Designing a minibinder against a PTS sugar transporter

The target was a PTS sugar transporter, or possibly one domain of it: MPVGTPDPAPAGTGPRGAPVSKAEQILRGLGGDENVVDLEACITRLRVEVEDPALVDDAALTAAGAVAVVRSGAAIQVIVGPDADNIASDIEDLR

The starting design was a 93-residue minibinder: SDEKDAAKNLIKAAAKKVKGTDKEKEILGALAKLMPEVADGKDITEGVDPKIDDEAEFLKAMVDKMSDDDAKKFRSKAKDLLEELGIDTSDIP

The site spanned target strands carrying nonpolar Val67, Ala68, Val70 and Ile79 alongside polar Arg45, Arg47 and Gln77. The target's loops added Ile43, Thr44 and Pro82, and a helix supplied Asp85. All structures and effects on binding here were computed, so they are presumably reasonable guesses rather than measurements.

1. What Glu24Asp+Pro50Ile+Glu55Gly+Phe58Glu produced was weaker predicted binding than the starting design. Neither design could be placed reliably on the target, so no contacts explained the difference. Glycine may have loosened the binder's third helix, but its effect could not be separated from the other swaps.

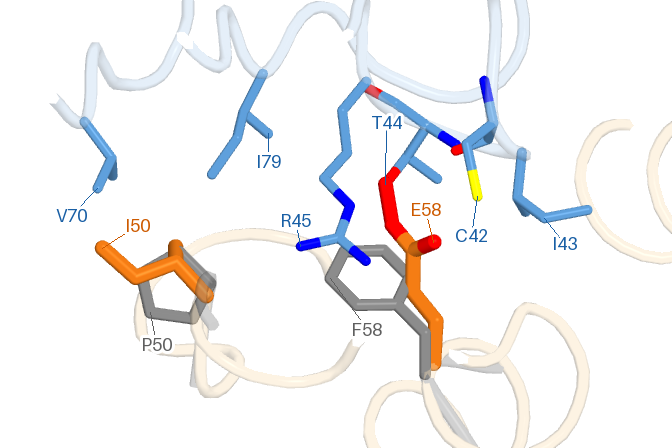
Phe58Glu and Pro50Ile near target Ile43, Arg45, Val70 and Ile79, with the old binder laid onto the new pose, old side chains gray, new ones orange and target residues blue. Throughout, dashed lines are the polar contacts of just the one model drawn; the text goes by what most predictions agree on, which may be fewer bonds.

2. In the modelled complex, the Leu28Gln+Asp54Trp+Glu55Gln+Phe58Ser mutant bound less favorably than the current lead, still the starting design. It made nonpolar positions in the binder's second and third helices polar, and again no clear binding arrangement emerged.

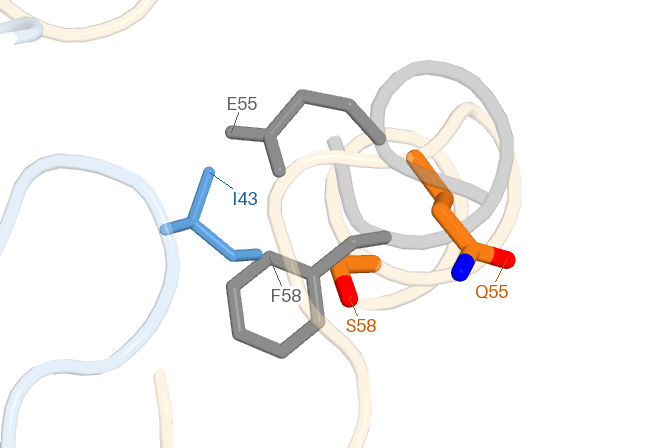
Glu55Gln and Phe58Ser near target Ile43, with the old binder laid onto the new pose.

3. Glu24Arg+Asp53Gly+Asp54Pro+Phe58Gln likely made a looser binder than the current lead, according to the prediction. The binder lost acidic side chains from its second helix and the loop before its third, but its placement was too uncertain to suggest a cause.

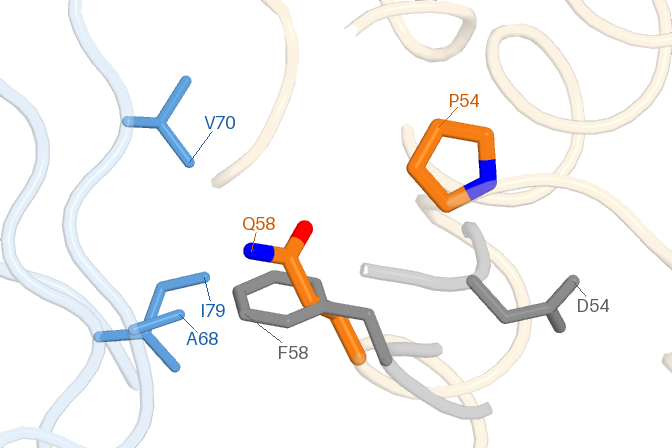
Phe58Gln and Asp54Pro overlaid near target Ala68, Val70 and Ile79.

4. With Glu24Arg+Lys33Arg+Ile52Arg+Asp53Asn swapped in, the design ended up a weaker predicted binder. Shifting the charge toward positive yielded no dependable interface to interpret, and the starting design remained the current lead.

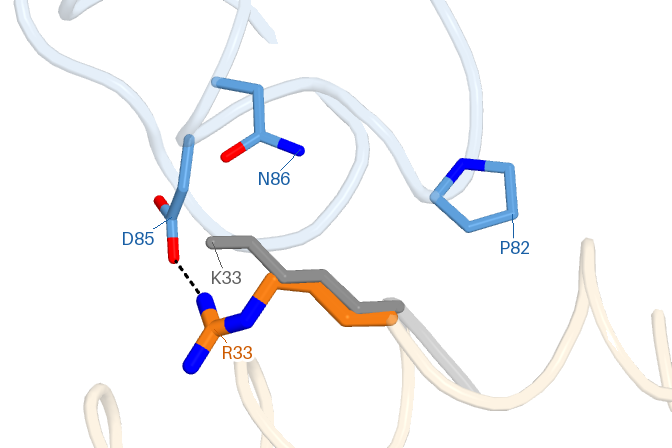
Lys33Arg overlaid near target Pro82, Asp85 and Asn86.

5. Ala32Asp+Pro36Ala+Glu55Asp+Phe58Leu produced far tighter predicted binding, and this mutant became the current lead. A defined interface replaced the earlier uncertainty. The binder's Asp32 hydrogen-bonded to target Thr44 and rested against Ile79. Binder Asp55 also hydrogen-bonded to target Thr44, lay against Ile43 and Arg45, and formed a salt bridge with that arginine. Binder Leu58 nestled against target Arg45, Val70 and Ile79, while binder Ala36 just grazed target Val67. Short acids plausibly suited the hydroxyl and positive charge here, and leucine the nonpolar patch beside them, though no single swap could take the credit.

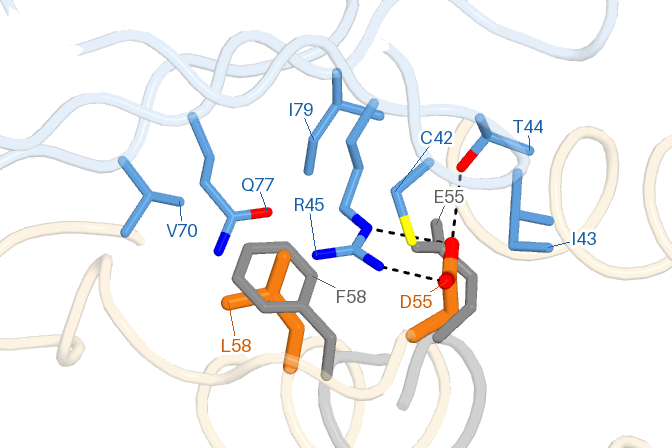
Glu55Asp and Phe58Leu beside target Ile43, Thr44, Arg45, Val70 and Ile79.

6. In the computed complex, the Glu24Asp+Glu26Val mutant bound far less favorably than the current lead. Binder Glu24 had leaned on target Ile43, and binder Glu26 had brushed target Pro82; now the whole placement became uncertain. Aspartate has less reach than glutamate, and both new residues are poorer helix formers, so either effect may have contributed.

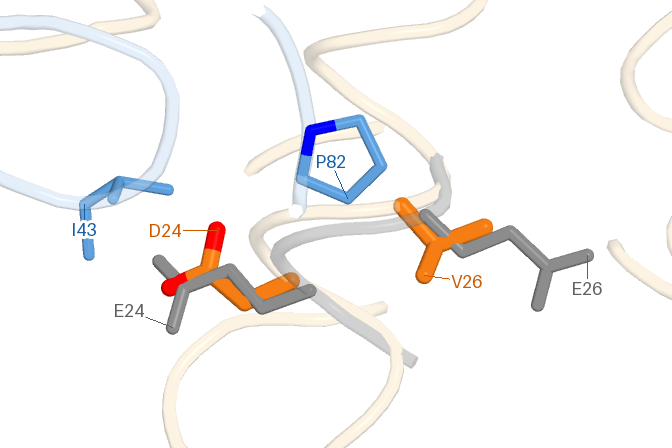
Glu24Asp and Glu26Val laid onto the earlier pose, near target Ile43 and Pro82.

7. Asp32Ala+Glu83Lys was predicted to make a far looser binder than the current lead. Binder Ala32 could not keep aspartate's hydrogen bond to target Thr44 and only skimmed target Val67 and Ile79. The binder's Pro50 and Lys51 also left target Ala75, although its Asp55 gained a hydrogen bond to the target's Thr44 backbone. Binder position 83 made no lasting contact either way, so losing Asp32 seemed the likelier cause, without being isolated.

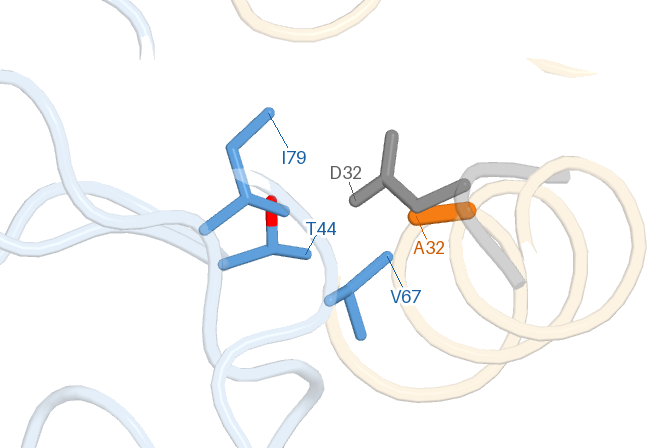
Asp32Ala beside target Thr44, Val67 and Ile79.

8. Swapping in Asp32Gln+Lys33Trp+Pro50His+Lys51Leu left a far weaker predicted binder, with no reliable placement. In the current lead, binder Pro50 sat against target Val70, Arg71, Ser72 and Ala75, its backbone hydrogen-bonded to target Gln77. Binder Lys51 met target Ala75, and binder Lys33 grazed target Val67. The swaps may have disturbed both this loop's fit and binder Asp32's bond to target Thr44.

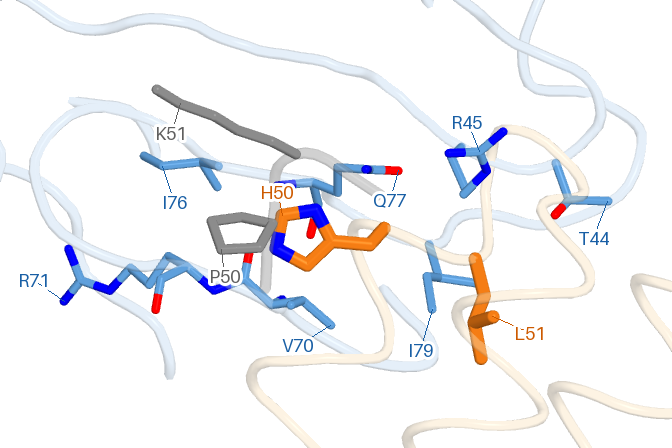
Pro50His and Lys51Leu laid onto the earlier pose, near target Val70, Arg71 and Gln77.

9. What Ile27Val+Asp32Phe+Glu37Asn+Leu58Phe produced was much weaker predicted binding and an unresolved interface. Binder Ile27 and Glu37 had made no consistent target contact, which pointed toward the other swaps. Phenylalanine at binder position 32 could not hydrogen-bond to target Thr44, and at 58 it may have crowded leucine's place against target Arg45, Val70 and Ile79.

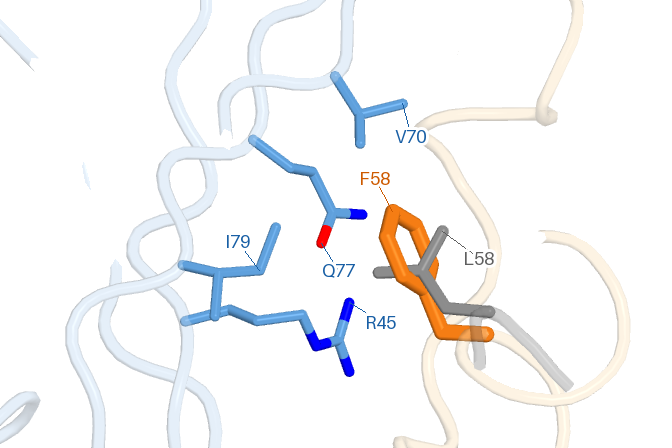
Leu58Phe beside target Arg45, Val70, Gln77 and Ile79.

10. Modelled with the target, the Glu24Phe+Lys33Asp+Pro50Tyr+Lys51His mutant bound far less favorably than the current lead. The replaced residues had touched the target at Ile43, lightly at Val67, and around Val70 and Ala75; no trustworthy contacts remained. As in mutant 8, losing the compact, rigid proline might have reshaped the binder's loop.

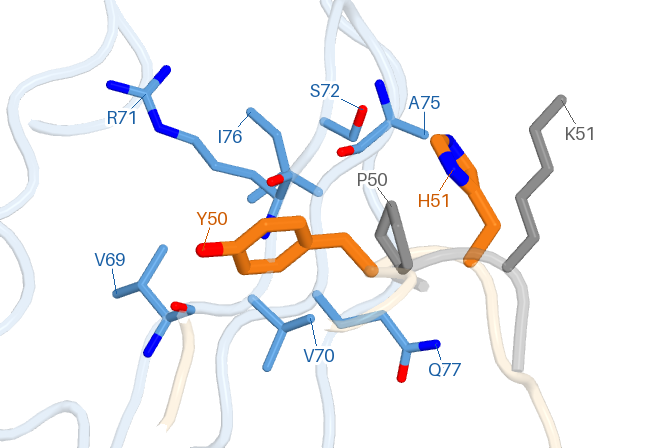
Pro50Tyr and Lys51His laid onto the earlier pose, near target Val70, Ser72, Ala75 and Gln77.

11. Thr45Ile+Leu58Phe likely made the binder far looser, by the computation, and left its position uncertain. Binder Thr45 had lain against target Val69 and Val70 and hydrogen-bonded to the Val69 backbone, which isoleucine's side chain cannot do. Phenylalanine had also returned at binder position 58, so a missing hydroxyl, added bulk or both could have been responsible.

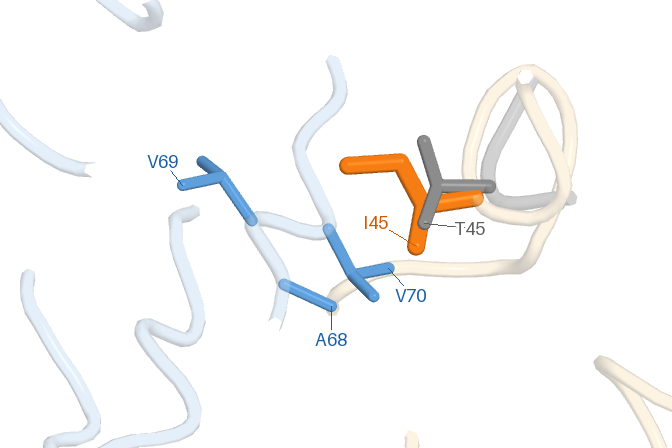
Thr45Ile laid onto the earlier pose, near target Ala68, Val69 and Val70.

12. With Lys51Asn+Ile52Leu swapped in, the design ended up a weaker predicted binder than the current lead. Binder Lys51 had rested on target Ala75, whereas the shorter asparagine only brushed Ala75 and Gln77. Binder Leu52 kept isoleucine's backbone hydrogen bond to target Gln77, so reduced packing was a plausible explanation.

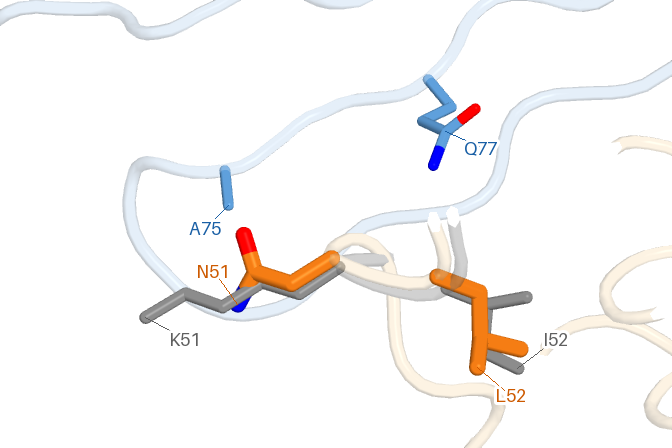
Ile52Leu and Lys51Asn beside target Ala75 and Gln77.

13. Gly29His+Asp55Tyr produced far weaker predicted binding, in a different orientation. Binder Gly29 had lightly touched target Thr44 and Pro82, but histidine lay against target Val67. Binder Tyr55 sat on target Thr44, Gly81 and Pro82, without aspartate's hydrogen bond to Thr44 or salt bridge with Arg45. Added bulk and lost charge pairing probably displaced the binder.

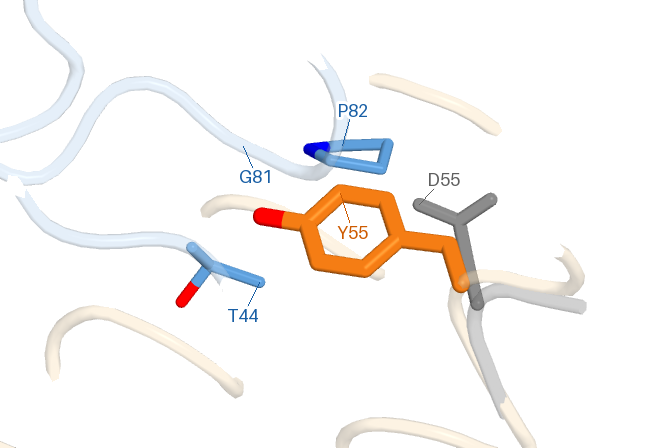
Asp55Tyr near target Thr44, Gly81 and Pro82, with the old binder laid onto the new pose.

14. In the modelled complex, the Ala36Ile+Glu46Lys mutant bound more favorably than the current lead and replaced it. Where binder Ala36 had hardly reached target Val67, isoleucine settled against both Val67 and Ala68. Binder position 46 had no persistent contact before or after. Better coverage of the nonpolar patch was the natural inference, although the charge reversal could also have helped.

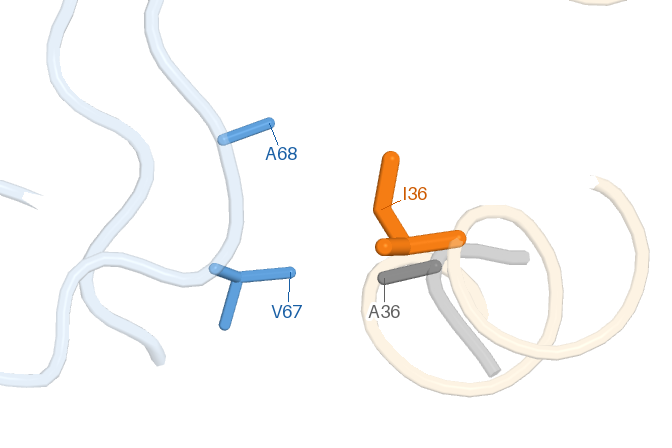
Ala36Ile beside target Val67 and Ala68.

15. Leu28His+Leu58Tyr was predicted to make a far looser binder than the current lead, with no dependable placement. Binder Leu28 had skimmed target Ile43 and Thr44, and binder Leu58 had fitted against target Arg45 and Ile79. Together with mutants 9 and 11, this suggested that aromatic rings fitted binder position 58 poorly, though none was tested alone.

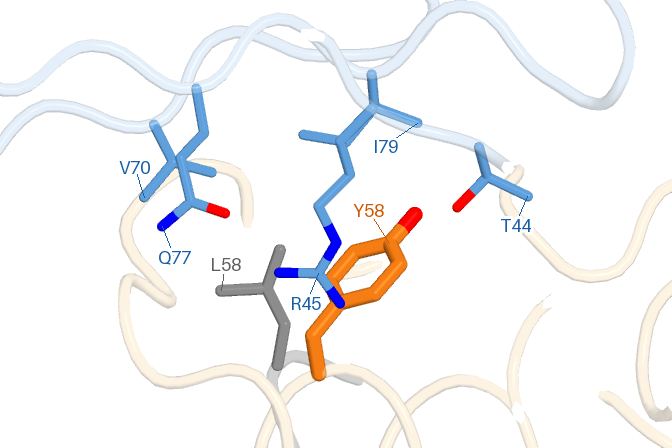
Leu58Tyr beside target Thr44, Arg45, Val70 and Ile79.

16. Swapping in Asp32Thr+Asp54Leu left a far weaker predicted binder whose interface could not be resolved. Binder Asp54 had only grazed target Arg45, while binder Asp32 had hydrogen-bonded to target Thr44. Threonine can form hydrogen bonds too, but may have lacked the reach, and removing both acids may have reduced attraction to the target's arginines.

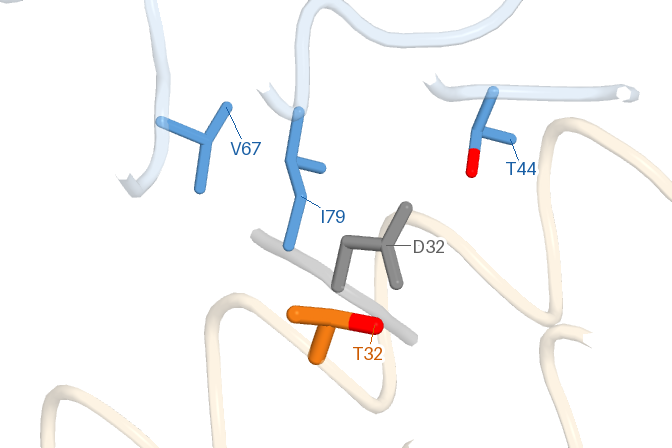
Asp32Thr beside target Thr44, Val67 and Ile79.

The best design overall was mutant 14, predicted to bind far better than the start and differing from it by Ala32Asp+Pro36Ile+Glu46Lys+Glu55Asp+Phe58Leu. Its sequence was: SDEKDAAKNLIKAAAKKVKGTDKEKEILGALDKLMIEVADGKDITKGVDPKIDDDAELLKAMVDKMSDDDAKKFRSKAKDLLEELGIDTSDIP

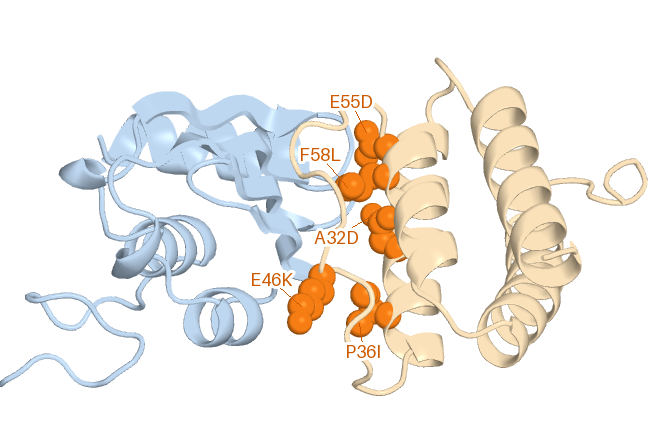
The final complex, with the target pale blue, the binder pale orange and side chains differing from the start as orange spheres.

So what did this target want? The predictions favored short acids at binder positions 32 and 55, both hydrogen-bonding to target Thr44 and the latter pairing with target Arg45. Beside them, they favored aliphatic side chains: binder Leu58 against target Arg45 and Ile79, and binder Ile36 over target Val67 and Ala68.

They also favored preserving the binder's loop. Its Thr45 hydrogen-bonded to the target's Val69 backbone, and its Val48, Pro50 and Lys51 covered the target around Val70 and Ala75. The loop's backbone bonded to target Gln77 and Arg45, and its Asp53 paired with target Arg47. From the second helix, the binder's long Glu24 and Lys25 lay against target Ile43, with the lysine also forming a salt bridge to target Asp85.

The changes to avoid appeared to be replacing binder Asp32 or Asp55, putting aromatic rings at binder positions 50 or 58, and removing the hydroxyl of binder Thr45. Since every mutant combined several swaps, each of these preferences remained an inference from the predictions.